# Nanobody recognition of an 8-oxo-dGTP diphosphatase

The target was an 8-oxo-dGTP diphosphatase from Muribaculaceae, a type of enzyme that hydrolyses oxidized nucleotides. The site comprised a helical face, an acidic strand and neighbouring loops.

Target sequence: MKRRKHYNVVAAVVEVDGKVLCMQRGTTRYSYTSHRWEFPGGKVEEGETPEQALHRELLEEMALDVEVHELLATVTHDYPDFTITLTAYRCTALTTAFTMREHASSRWLPWDKLPTLDWCAADKKLISGFSNTPSKL

Starting nanobody: QVQLQESGGGLVQAGGSLRLSCAASGSISSFDIVGWYRQAPGKQRELVAVIFYGKLYYADSVKGRFTISRDNAKNTVYLQMDSLRPEDTAVYYCNAYNSTPNSPSYWGQGTQVTVSS

Residues were numbered sequentially, without an antibody numbering scheme. All structures and binding effects were predicted from modelled interfaces, not measured. Every mutation was in the binder, and each variant was compared with the baseline, the best design up to that point.

## 1. Y58S/T100S/N102K

Y58S/T100S/N102K ranked lower than the starting design. Binder Asn102 had hydrogen-bonded to target Val68 and His69, whereas Tyr58 and Thr100 only grazed the enzyme. The variant could not be placed reliably, leaving the cause uncertain.

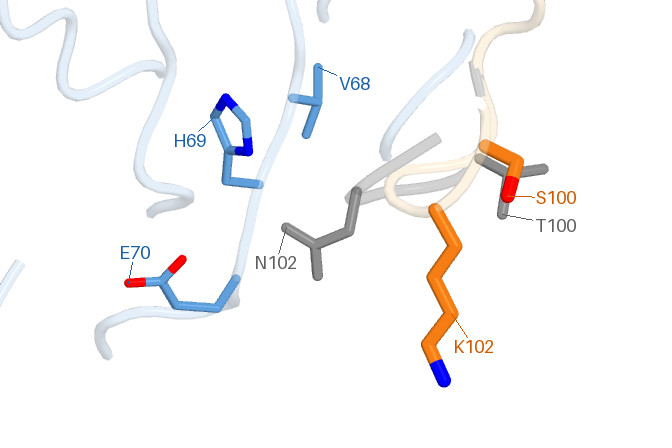
N102K and T100S near target Val68, His69 and Glu70, with old side chains gray, new ones orange and target residues blue. Each close-up shows one of several predicted models, with close polar atoms joined by dashes; the discussion ignores those that don't recur across predictions.

## 2. Y58D/Y97R

With Y58D/Y97R, the modelled interaction got much stronger. In CDR3, Tyr97 had hydrogen-bonded to target Asp65; Arg97 instead formed a salt bridge with it, added a hydrogen bond to the Val66 backbone and still lay against Leu94. Binder Asp58 made no lasting contact, so charge pairing was the likelier source of the gain. This became the baseline.

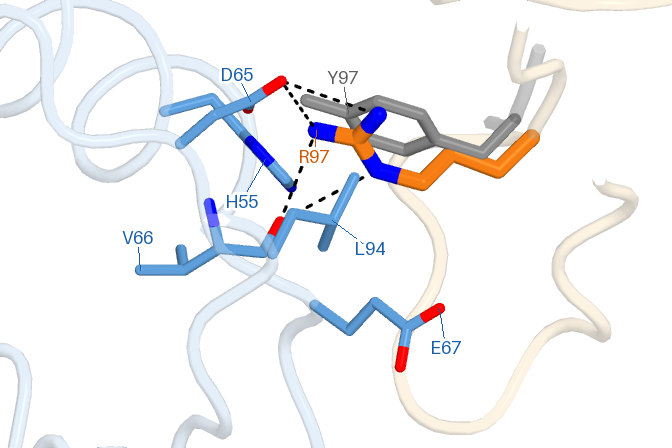
Y97R beside target Asp65, Val66 and Leu94.

## 3. P101V

The predicted effect of P101V was positive, and it was carried forward. Like the proline, binder Val101 touched target Glu51 and His69, but it exchanged Val68 for Tyr89. Binder Ser99 gained a backbone hydrogen bond to target His55, suggesting that removing the rigid proline let CDR3 settle more closely.

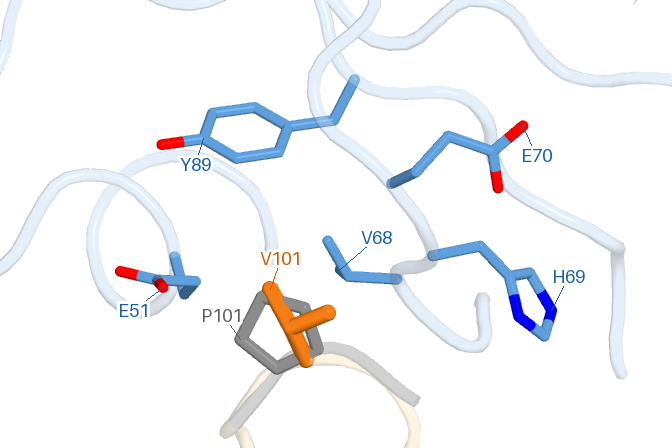
P101V among target Glu51, Val68, His69 and Tyr89.

## 4. R97K

R97K was predicted to be tolerated, without displacing the baseline. Lysine kept the salt bridge to target Asp65 but lost the Val66 and Leu94 contacts. The positive charge apparently mattered most, although new hydrogen bonds elsewhere may have compensated.

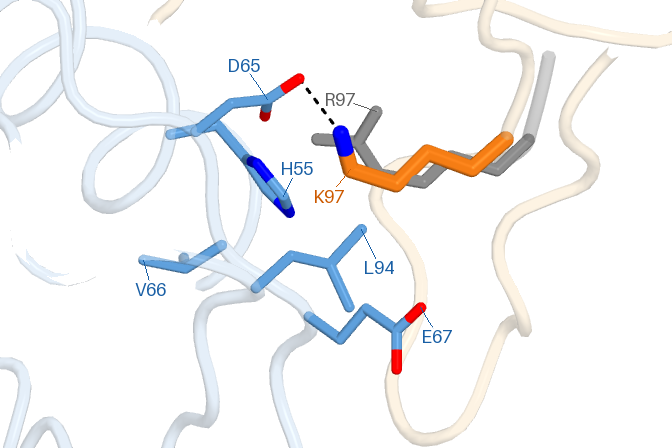
R97K near target Asp65, Val66 and Leu94.

## 5. R97K/N102S

The modelled interface deteriorated with R97K/N102S. Binder Lys97 again paired with target Asp65, while Ser102 kept the backbone hydrogen bond to target Val68 but lost the bond to His69. Since R97K alone had been neutral, the shorter side chain at 102 was probably responsible.

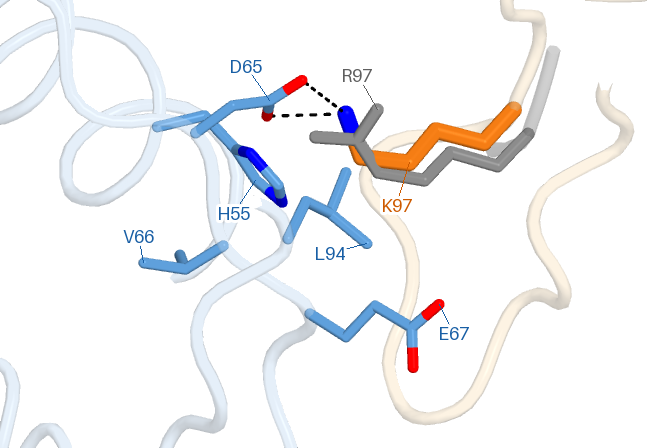
R97K with target His55, Asp65 and Val66.

## 6. I33V/F52L

I33V/F52L ranked about level with the baseline and was not retained. In CDR1, shortening Ile33 removed its contact with target His55. In CDR2, Leu52 covered target His55, Arg56 and Leu59 as phenylalanine had, missing only Gln52. An aromatic ring thus seemed dispensable there.

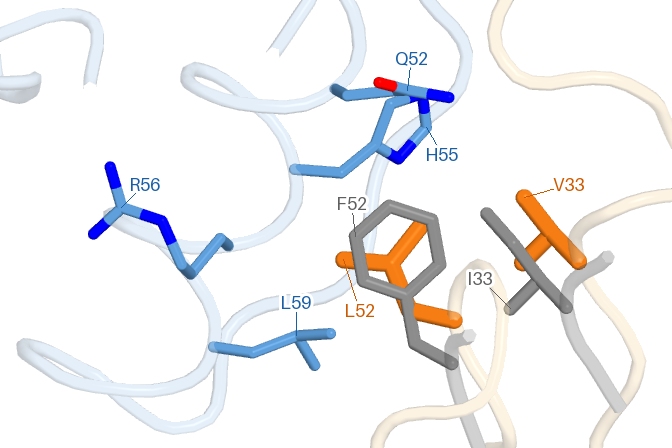
F52L and I33V facing target Gln52, His55, Arg56 and Leu59.

## 7. S99D/N102E

S99D/N102E was predicted to be severely damaging. Binder Asp99 still hydrogen-bonded to target His55, but Glu102 lost Asn102's bonds to target Val68 and His69, and binder Arg97 released target Val66. Adding carboxylates near the enzyme's Glu51 and Glu67 plausibly repelled the loop.

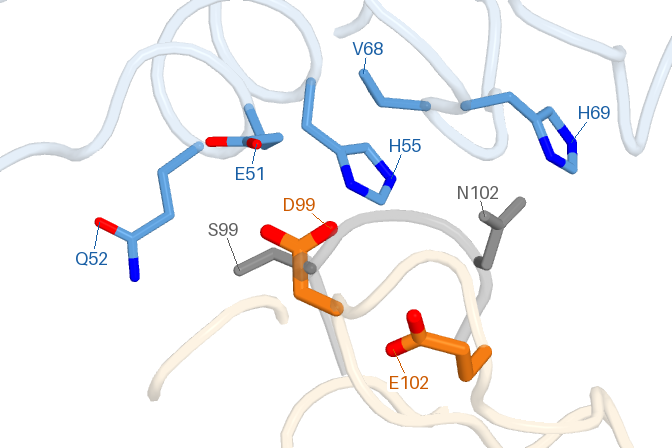
S99D and N102E near target Glu51, His55, Val68 and His69.

## 8. Y57W/R97P/S105L

Y57W/R97P/S105L ranked far lower, and no dependable binding geometry emerged. Binder Tyr57 had rested on target Leu59 and Glu60, Arg97 had paired with Asp65, and Ser105 had hydrogen-bonded to Glu67. Proline and leucine side chains cannot supply those polar interactions, though the individual effects were inseparable.

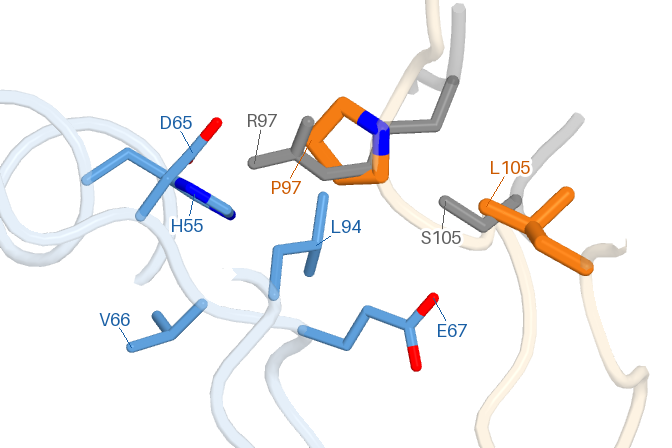
R97P and S105L laid onto the baseline pose, near target Asp65 and Glu67.

## 9. F52H/Y53V/V101A

F52H/Y53V/V101A was predicted to be advantageous and became the baseline. Binder His52 preserved phenylalanine's contacts along the helix, and Val53 touched target Gln52 without tyrosine's hydrogen bond. Binder Ala101 left target His69 and Tyr89 for Val68 and gained a backbone hydrogen bond to Glu51, while Asn102 lost its hydrogen bond to His69 but stayed against it. Smaller side chains may have eased the fit, but no single mutation could be credited.

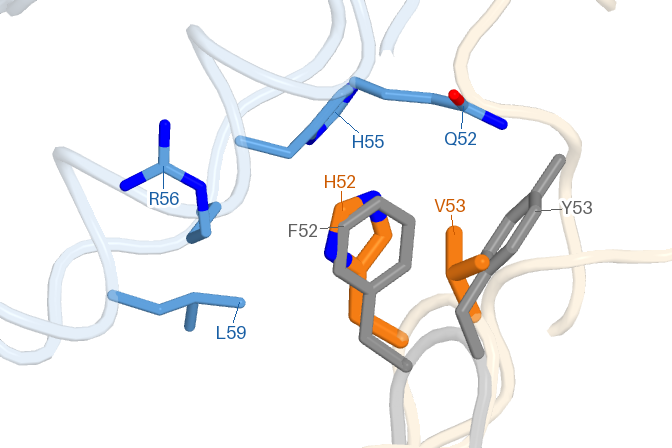
F52H and Y53V against target Gln52, His55, Arg56 and Leu59.

## 10. H52Q/R97E/S99Y

H52Q/R97E/S99Y left the ranking essentially unchanged and was not kept. The nanobody, however, moved to another surface: its Glu97 formed a salt bridge with target Lys113, and its Gln52 and Tyr99 hydrogen-bonded to target Arg107. Charge reversal opposite target Asp65 may have prompted the move, so the result did not show that the original site accepted these residues.

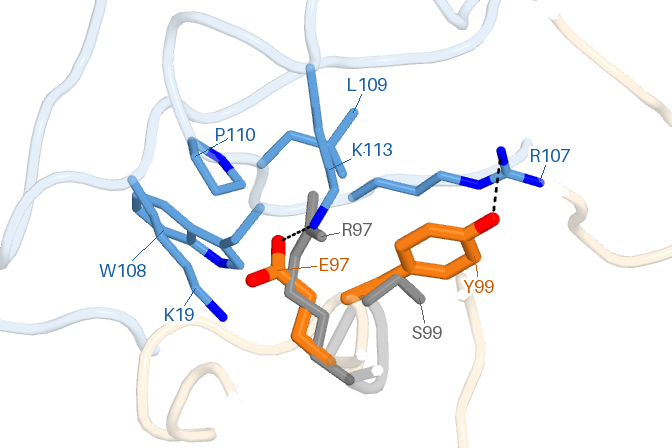
R97E and S99Y near target Arg107, Trp108 and Lys113, with the old binder laid onto the new pose.

## 11. K55L/S99D

The modelled interaction got weaker with K55L/S99D. Leucine abolished binder Lys55's salt bridge to target Glu60, and binder Asp99 and Ala101 both lost touch with target Glu51. The missing ion pair, repulsion between carboxylates, or both could account for the decline.

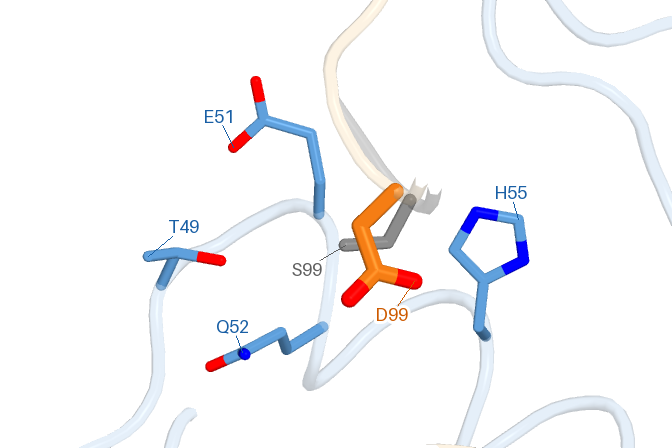
S99D beside target Glu51, Gln52 and His55.

## 12. H52W/R97K/S99V

The predicted effect of H52W/R97K/S99V was strongly negative. Binder Lys97 still engaged target Asp65 and Val66, though not Leu94. Binder Trp52 lost target Arg56, Val99 lost target Gln52, and framework Tyr37 no longer nestled against target Asp65 and Leu94. Given lysine's earlier tolerance, added bulk against the helix was the likelier problem.

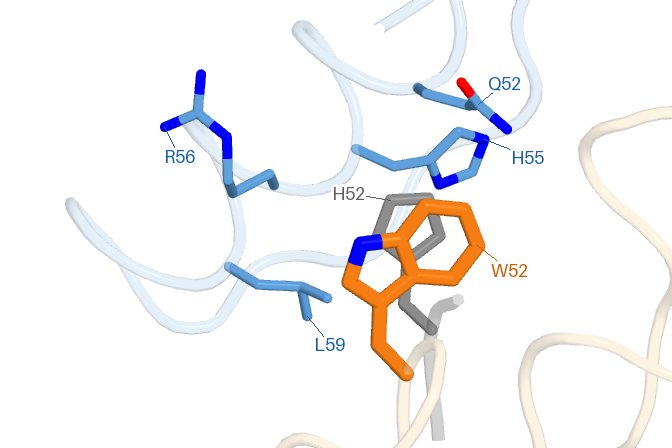
H52W facing target Gln52, His55, Arg56 and Leu59.

## 13. R97F/N102Y

R97F/N102Y ranked far below the baseline and yielded no trustworthy pose. Phenylalanine could not reproduce binder Arg97's salt bridge to target Asp65, and tyrosine may have been too large where Asn102 had met target Val68 and His69.

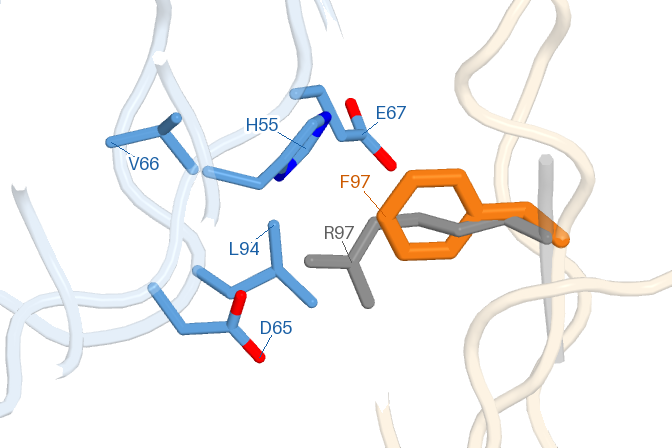
R97F laid onto the baseline pose, near target Asp65, Val66 and Leu94.

## 14. R97Y

The modelled interface deteriorated sharply with R97Y, which restored the starting residue and left the placement uncertain. This single mutation isolated the value of binder Arg97: a neutral ring apparently could not replace a cation beside target Asp65 and the Val66 backbone. It also supported Y97R as the main contributor in variant 2.

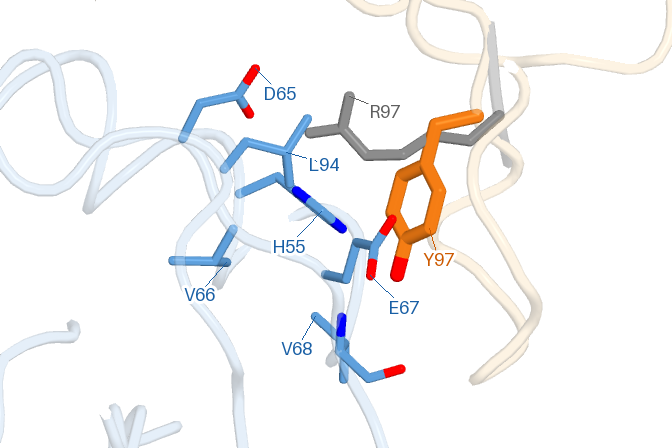
R97Y laid onto the baseline pose, beside target Asp65, Val66 and Leu94.

## 15. I33N/S99I/S105N

I33N/S99I/S105N was predicted to be highly damaging. Binder Asn105 preserved serine's hydrogen bond to target Glu67, but Asn33 lost target His55, Ile99 lost Gln52, and Ala101 separated from Glu51. A branched residue at 99 may have displaced CDR3, although new hydrogen bonds elsewhere made the size of the drop hard to explain.

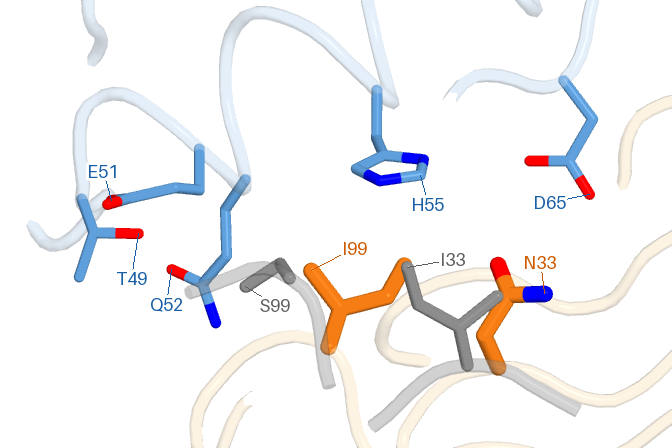
S99I and I33N near target Glu51, Gln52, His55 and Asp65.

## 16. I33R/V50G/A101S

With I33R/V50G/A101S, the modelled interaction got much weaker. Binder Arg33 kept the contact with target His55 and added a salt bridge to Asp65, but binder Arg97 lost its bond to target Val66, perhaps through competition between the arginines. Binder Ser101 traded target Glu51 for Tyr89, and Gly50 gave up valine's faint contacts with target Leu59 and Asp65.

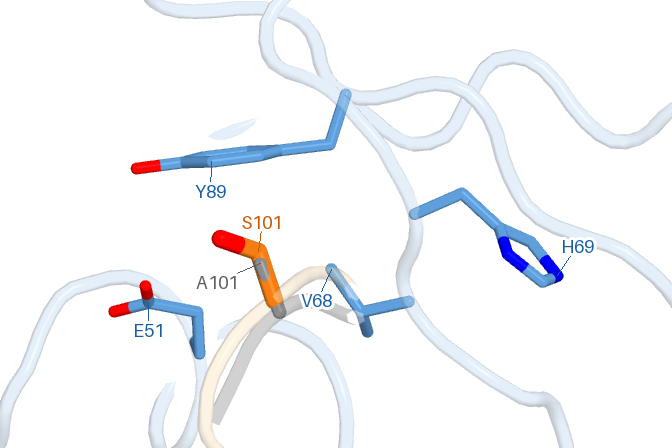
A101S among target Glu51, Val68, His69 and Tyr89.

## What the predictions favored

Variant 9 was the best design, ranking far above the start and forming a confidently modelled interface. It carried F52H/Y53V/Y58D/Y97R/P101A.

Final nanobody: QVQLQESGGGLVQAGGSLRLSCAASGSISSFDIVGWYRQAPGKQRELVAVIHVGKLYDADSVKGRFTISRDNAKNTVYLQMDSLRPEDTAVYYCNARNSTANSPSYWGQGTQVTVSS

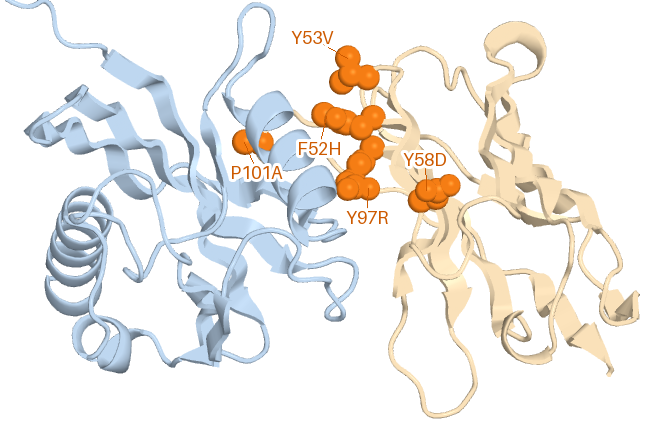
The final complex, with the target pale blue, the binder pale orange and side chains differing from the start as orange spheres.

Above all, the predictions favored a long, positively charged side chain at binder position 97, arginine or lysine, opposite target Asp65. Binder Lys55 and Ser105 complemented target Glu60 and Glu67, while Asn102 lay along the strand at target Val68 and His69. The helix accepted histidine, phenylalanine or leucine at binder position 52, and CDR3 fared best with compact Ser99 and Ala101. Throughout the improvements, framework Tyr37 and Trp107 supported the interface around target Asp65 and Leu94, and binder Asp60 paired with target Arg101.

The clearest thing to avoid at this site was an uncharged residue at binder position 97. Acidic or branched residues at 99, replacements for Asn102, tryptophan at 52 and a second arginine beside target Asp65 were also disfavored, though only in combination with other mutations.